# Designing a nanobody against chorismate mutase

The target is chorismate mutase from Gammaproteobacteria: MPYKLYTVVLLLAAATFSATATSVSSPSIGNLINERLSWMKDVAGYKAQHHQAIEDLQQENKVLESTITDADSLGLKGESVRPFIQAQMDAAKAIQYRYRADWLAAPETDWQPRPLQDVRTQIGQLSARILQSVAARLKSGQPLTEQDRKAFMHAVQQKNLHEQDKNKIWETIKGISLKD

The starting nanobody, numbered sequentially along its chain: QVQLVESGGGVVQTGDSLMLSCTVSGHIPDFHALGWFRQTPRKQREFVAAIYDVSDKTIYGNSVKGRFTVSRDNAKNMVYLRMNSLKPEDTAVYFCAVRLFFAGALYDEDYVDYWGQGTQVTVSS

Folding the sequences together gives this model.
Amino acid sequence: MPYKLYTVVLLLAAATFSATATSVSSPSIGNLINERLSWMKDVAGYKAQHHQAIEDLQQENKVLESTITDADSLGLKGESVRPFIQAQMDAAKAIQYRYRADWLAAPETDWQPRPLQDVRTQIGQLSARILQSVAARLKSGQPLTEQDRKAFMHAVQQKNLHEQDKNKIWETIKGISLKD
Amino acid sequence: QVQLVESGGGVVQTGDSLMLSCTVSGHIPDFHALGWFRQTPRKQREFVAAIYDVSDKTIYGNSVKGRFTVSRDNAKNMVYLRMNSLKPEDTAVYFCAVRLFFAGALYDEDYVDYWGQGTQVTVSS
């Protein structure tokens, strides 16, 4: 599968520096994951238009190895991220399969996926920001709480995403660790 | 548009050192690895080295680890490959390359988002 089917550009994050008193709130881990998952309808649409399978295990394994290396570059223990990346890939595939099933009975002929280049860029940048946010939380030393779980479950809301998909993502965040 | 232009190739002898440069024009999207691939006379394209924009972390292919160093100068928009202890098997066309994060395998040429034109390095015995 050519990588150009997954071309990616653009997330706007406006951060202004003030030398004193004012902090800019970062998007939550849940909000970032939700935003990333919001692009899965576009991925499903592209694959449907090009008659491409949703699952490609060889490709997914290559992406997983690369993602582990990318996570190391962000200060995370790359192998600790593997279950989390797998859970996100599984949730993304589940959304895509469910859209493909929906479209059998009710095609969305008036809808077009966003441009593939934008889709790939957003997915890549959001993936990096998700891992940066996890790293920042771990560096803070503050453990994840039940309140954090509730906030995550509230923030992650997508059509064709089920509670058990979200639960798997949440449980795997807890297994992520910093590099020694 | 992103453009990558390599320079510094040439003919050297076994054991020599050589430094390749890559001039970057345009804006590369945040969260990327910038580095080098090479294409040998046997037509295999092989990952050589890369440096991440976020952390300056470097990654090397097994065949060059310990001999090659990748580095980056953001003020000059340059990436470099310093090649020490060159061997005849290092003879190749060297390409500057960019891969965005999470686009695909770092070592896989199919997931490179921007390519340079290439510069020839020939190591005579």

All structures and outcomes here are computed predictions, not laboratory measurements.

## CDR2 and CDR3 around the target's Asp70

The first candidate carries Phe101→Asn in the binder's CDR3, where the phenylalanine packs against the target's Asp70 and Leu74. The calculation strongly disfavors it and finds no reliable pose. A short, polar amide is probably a poor cover for the greasy Leu74.

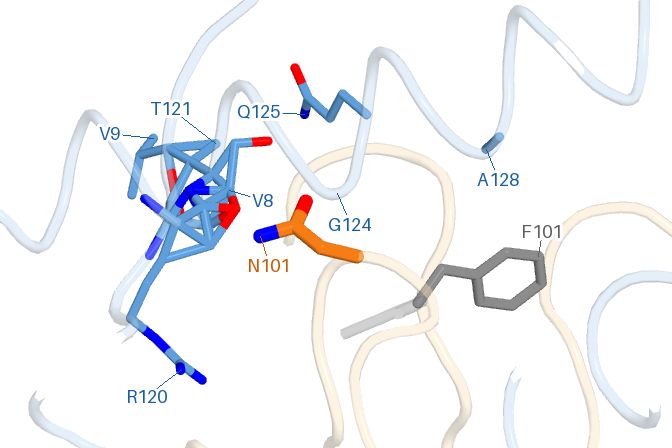
Phe101→Asn laid onto the earlier pose near the target's Arg120, Gly124 and Ala128, with the old side chain gray, the new one orange and target residues blue. Dashes in these pictures mark polar contacts in a single prediction; the text follows the consensus of the predictions, so the two can differ.

The next candidate pairs Tyr52→Ser with Val54→His in CDR2. Tyr52 lies against the target's Thr69, Asp70 and Ser73 and hydrogen-bonds to Asp70, while Val54 touches the target's Leu74. This pair is also heavily disfavored, with no dependable placement. Serine lacks tyrosine's reach and histidine is more polar than valine, so either could be responsible.

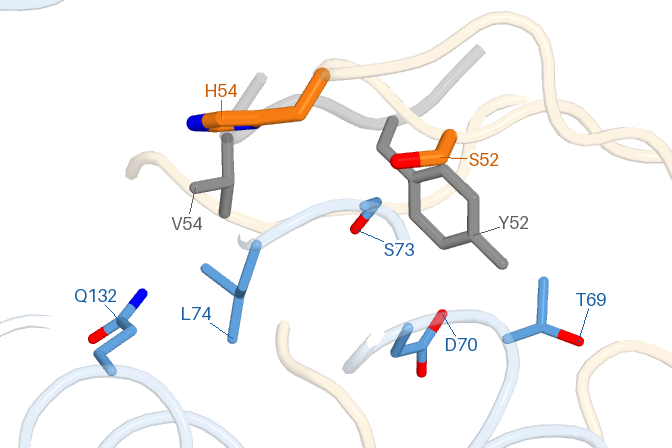
Tyr52→Ser and Val54→His, with the target's Thr69, Asp70, Ser73 and Leu74.

Phe101→Met revisits the ring that rests on the target's Asp70 and Leu74. Strongly favored by the calculation, it becomes the running best. Methionine keeps both contacts. The binder's Phe102 gains the target's Ala71 and Leu74, and its Asp30 gains a backbone hydrogen bond to the target's Gln125, although Tyr52 and Arg99 each lose a contact. Unlike asparagine, methionine is nonpolar, and its flexibility may let the neighboring ring settle in.

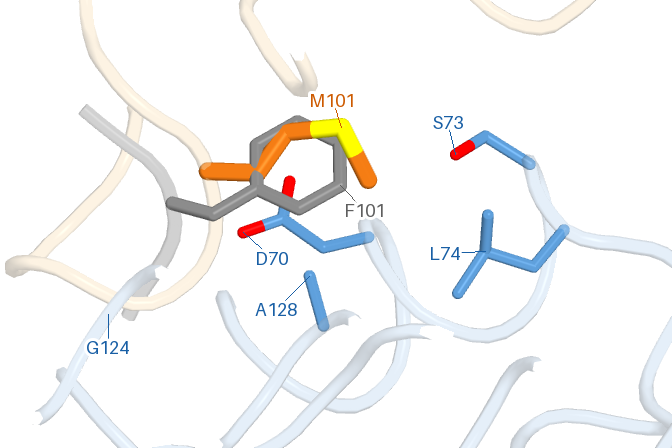
Phe101→Met, with the target's Asp70, Leu74 and Ala128.

## The target's charged residues Arg120 and Asp70

Gly104→Arg adds a long, charged side chain where CDR3 only grazes the target's Val63 and Ser66. The calculation disfavors this mutation. The arginine hydrogen-bonds to the backbone of the target's Arg120, but the binder's Asp113 loses its salt bridge to that residue, and its Leu106 stops packing on the target's Ser66. A second positive charge may disturb the existing ion pair.

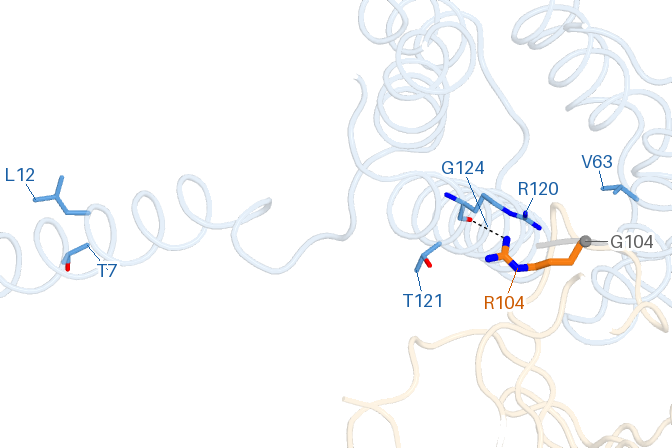
Gly104→Arg, with the target's Val63, Arg120 and Thr121.

Another candidate combines Tyr52→Ser and Arg99→His. Both original residues engage the target's Asp70, the tyrosine by packing and a hydrogen bond, the arginine by a salt bridge. The combination is strongly disfavored. The pose shifts, leaving the serine just brushing the target's Ser73 and the histidine its Ser66. Losing two partners of Asp70 probably outweighs the contacts gained elsewhere, though their shares cannot be separated.

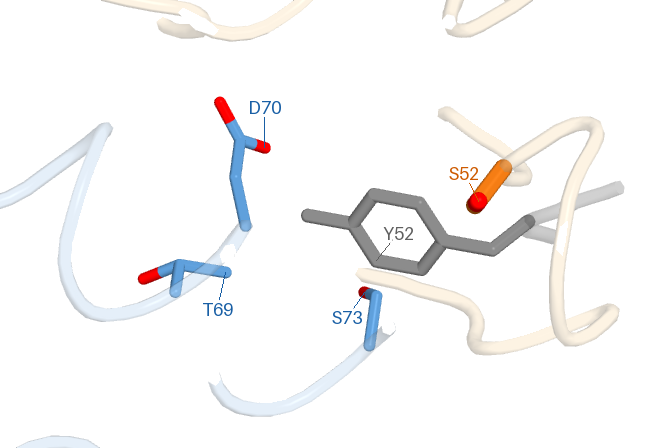
Tyr52→Ser, with the target's Thr69, Asp70 and Ser73.

Val54→Pro comes with Asp113→Phe. The valine sits on the target's Ser73 and Leu74, and the aspartate forms the salt bridge to its Arg120. Together they are disfavored by the calculation. Proline makes no lasting contact, while phenylalanine packs on the target's Gln117 and Thr121. That new packing apparently fails to repay the combined loss of the ion pair and the valine's contacts.

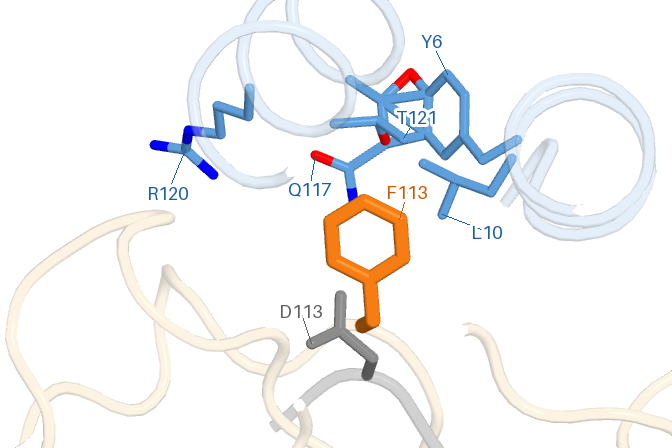
Asp113→Phe, with the target's Gln117, Arg120 and Thr121.

Arg99→Thr and Ala105→Gln alter the salt bridge to the target's Asp70 and a small side chain resting on its Lys62. The calculation weighs heavily against this candidate. In a shifted pose, threonine has no stable partner, glutamine only skims the target's Gly124, and the binder's Phe102 leaves the target's Leu131. Lost charge, added bulk or both could explain it.

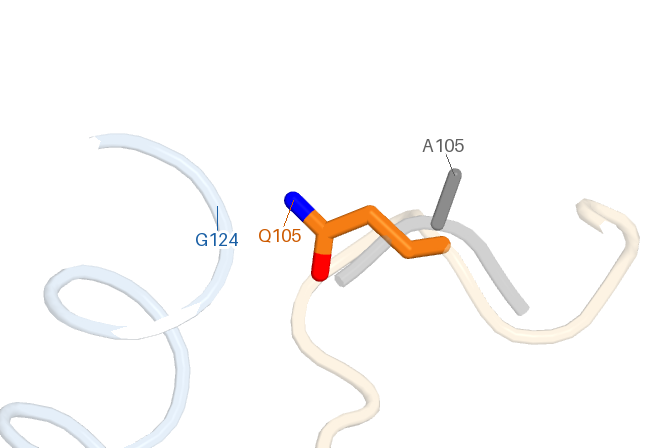
Ala105→Gln near the target's Gly124, with the old binder laid onto the new pose.

Arg99→Leu changes the same partner of the target's Asp70, this time alone. It too is strongly disfavored. Leucine finds no consistent contact, the pose shifts, and the binder's Ser55 and Leu106 also lose interactions. Histidine, threonine and leucine all lack arginine's length and dependable positive charge, which suggests that the salt bridge helps hold the nanobody in position.

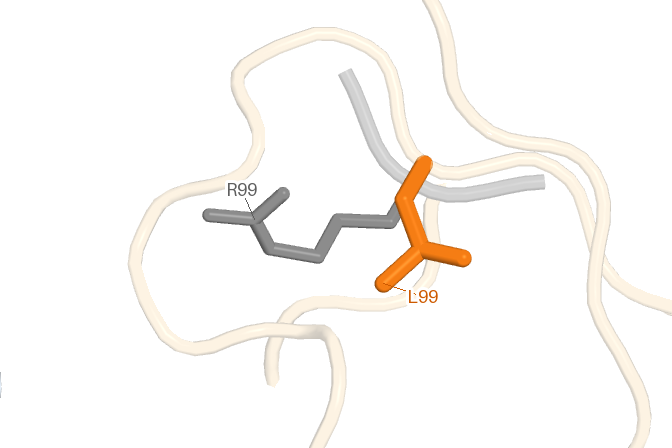
Arg99→Leu, with the old binder laid onto the new pose and no target residue close enough to draw.

## CDR3 between the target's Ser66 and Ile123

Leu106→Phe enlarges a binder residue that packs on the target's Ser66 and Thr69 and hydrogen-bonds to Ser66 through its backbone. The larger residue is disfavored. It keeps both interactions with Ser66 but loses Thr69, so a flat ring may fit this helix surface less well than leucine does.

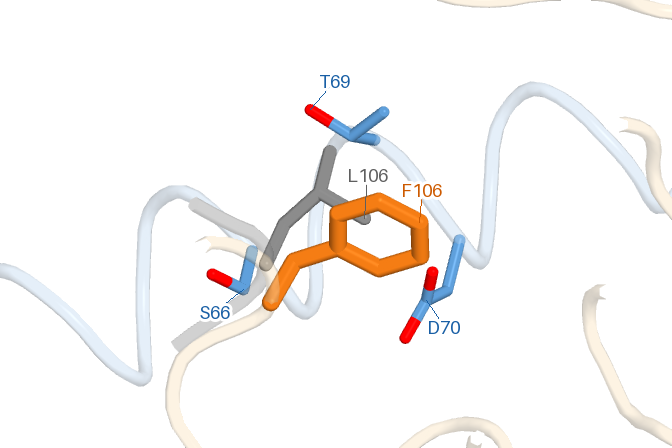
Leu106→Phe, with the target's Ser66, Thr69 and Asp70.

Leu106→Thr shortens that same contact with the target's Ser66 and Thr69, and it is joined by Val112→Glu, at a position with no regular target contact. The calculation disfavors the pair by a wide margin. The nanobody adopts a different pose, with threonine faintly touching the target's Val43, Lys47 and Leu116 and glutamate still unengaged. Lost leucine packing may contribute, but an indirect effect of the new charge is also possible.

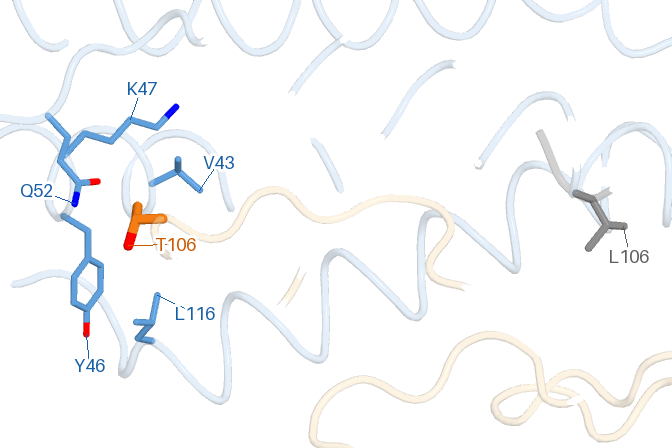
Leu106→Thr near the target's Val43, Lys47 and Leu116, with the old binder laid onto the new pose.

Ala103→Val adds two methyl groups to a CDR3 residue that hardly reaches the target's Arg120. This candidate is favored and takes over as the running best. Valine packs on the target's Arg120 and Ile123 and makes a backbone hydrogen bond to Arg120. The binder's Asp108 gains a salt bridge to the target's Lys62, though Leu106 loses its packing on Ser66. Valine probably fills spare room beside isoleucine and the nonpolar stem of arginine.

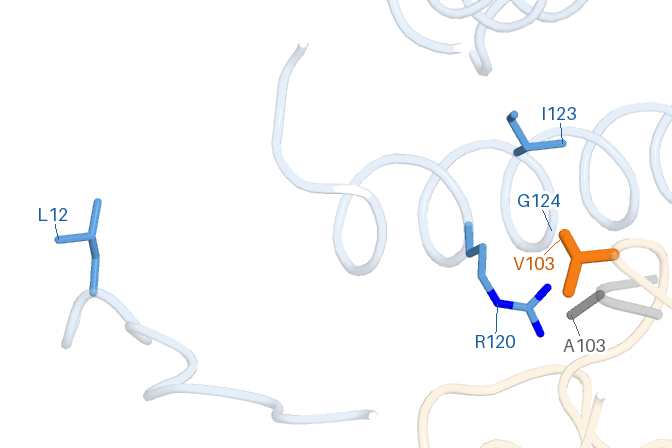
Ala103→Val, with the target's Arg120, Ile123 and Gly124.

## Aromatic and polar contacts across the three loops

Phe31→Tyr in CDR1 is paired with Asp108→Gly in CDR3. The ring contacts the target's Leu74, Gln125, Ala128 and Gln132, and the aspartate pairs with its Lys62. The result is strongly disfavored, and no trustworthy pose emerges. The hydroxyl may be awkward to bury, or glycine may loosen the loop while removing a charge.

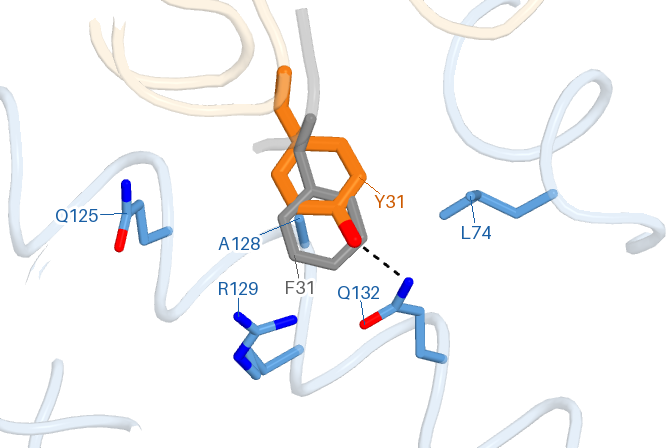
Phe31→Tyr, with the target's Leu74, Gln125, Ala128 and Gln132.

Tyr107→Asp puts a negative charge at a CDR3 position with no persistent target contact. The calculation is essentially indifferent, so the running best stands. As the pose shifts, the new aspartate pairs with the target's Lys62, but the binder's Asp108 loses that bridge, and Val103 gives up its backbone hydrogen bond and its contact with the target's Ile123. The lysine seems simply to swap partners.

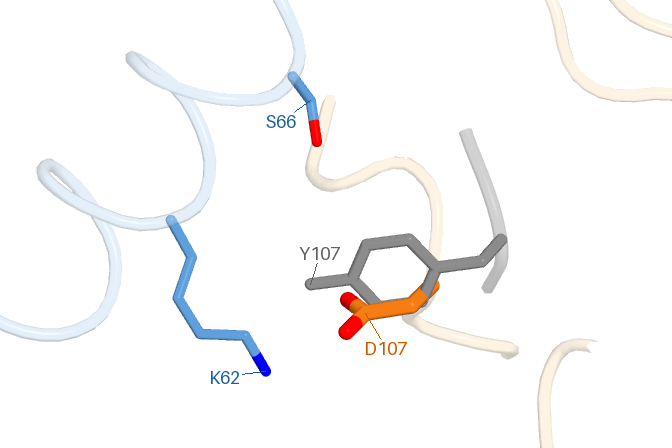
Tyr107→Asp, with the target's Lys62 and Ser66.

Phe102→Ser and Tyr111→Leu remove two CDR3 rings. Phe102 packs among the target's Thr67, Asp70, Ala71, Leu74, Ser127, Ala128 and Leu131, with a backbone hydrogen bond to Asp70. Tyr111 hydrogen-bonds to the target's Gln59. This candidate is sharply disfavored and cannot be placed reliably. Serine would leave a largely nonpolar pocket empty and leucine has no hydroxyl for Gln59, but neither loss is tested alone.

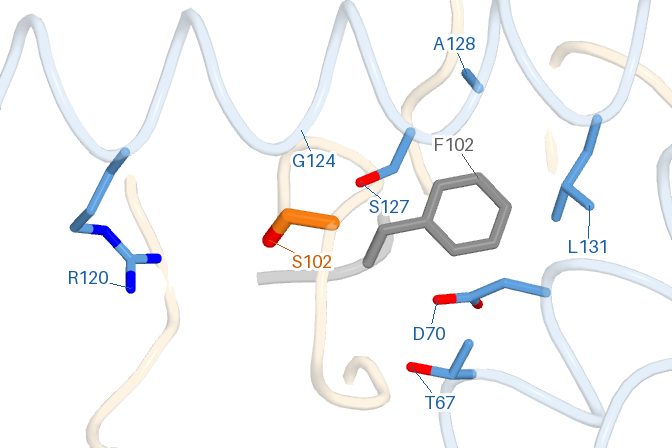
Phe102→Ser laid onto the earlier pose, with the target's Thr67, Asp70, Ala128 and Leu131.

Ala33→Thr in CDR1 accompanies Ser55→Asp in CDR2. The alanine has no stable target contact, and the serine hydrogen-bonds to the backbone of the target's Ser73. The calculation favors the pair, making it the running best. Threonine stays clear of the target, while aspartate packs on Ser73 and hydrogen-bonds to it. The binder's Lys57 trades packing for hydrogen bonds to the target's Ser73 and Thr69 backbone. This polar network may explain the gain, although threonine could help from within the nanobody.

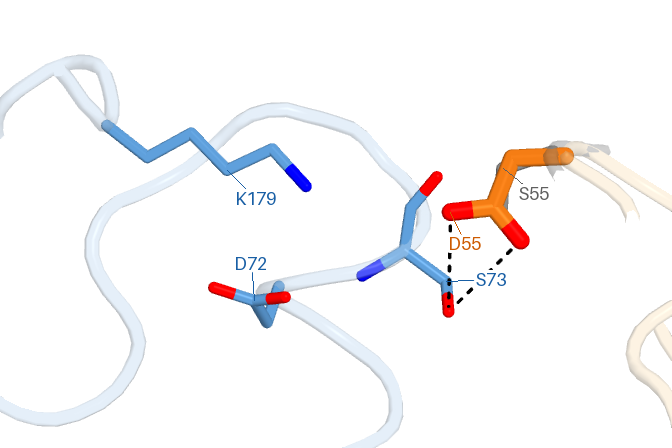
Ser55→Asp, with the target's Asp72, Ser73 and Lys179.

## What this target wants from a binder

The best design overall carries Ala33→Thr, Ser55→Asp, Phe101→Met and Ala103→Val. The calculation strongly favors it over the start and predicts its interface with confidence.

Its sequence is: QVQLVESGGGVVQTGDSLMLSCTVSGHIPDFHTLGWFRQTPRKQREFVAAIYDVDDKTIYGNSVKGRFTVSRDNAKNMVYLRMNSLKPEDTAVYFCAVRLMFVGALYDEDYVDYWGQGTQVTVSS

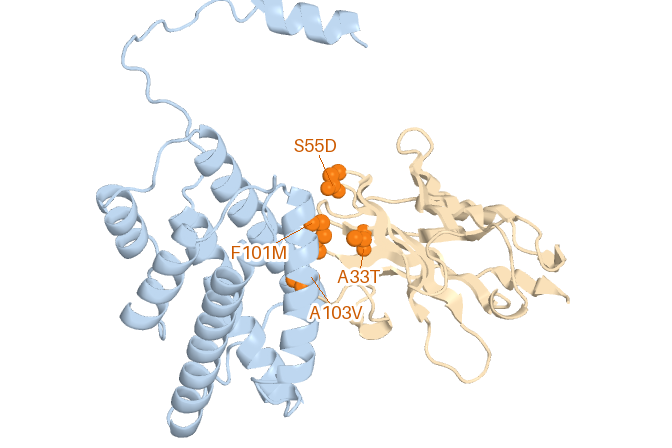
The final complex, with the target pale blue, the binder pale orange and side chains that differ from the start as orange spheres.

The predictions favor a nonpolar CDR3 core against the target's helices: flexible methionine at binder position 101, a small branched side chain at 103 beside the target's Arg120 and Ile123, and leucine at 106. Phe102 fills the pocket bounded by the target's Thr67, Leu74 and Leu131, with Phe31 and Val54 packing nearby, although these three binder residues are only ever mutated in pairs.

Around that core, the predictions favor matched polar partners. The target's Asp70 takes arginine at binder position 99, the best-supported charge requirement, and a hydrogen bond from Tyr52. Its Arg120 pairs with the binder's Asp113, its Lys62 with Asp108, its Gln59 with Tyr111, and its Asp72 and Ser73 with the CDR2 patch of Lys57 and Asp55.

The predictions argue against a short polar residue at binder position 101, a shorter or uncharged one at 99, arginine at 104 and phenylalanine at 106. They also give little reason to add a contact that merely displaces an existing one.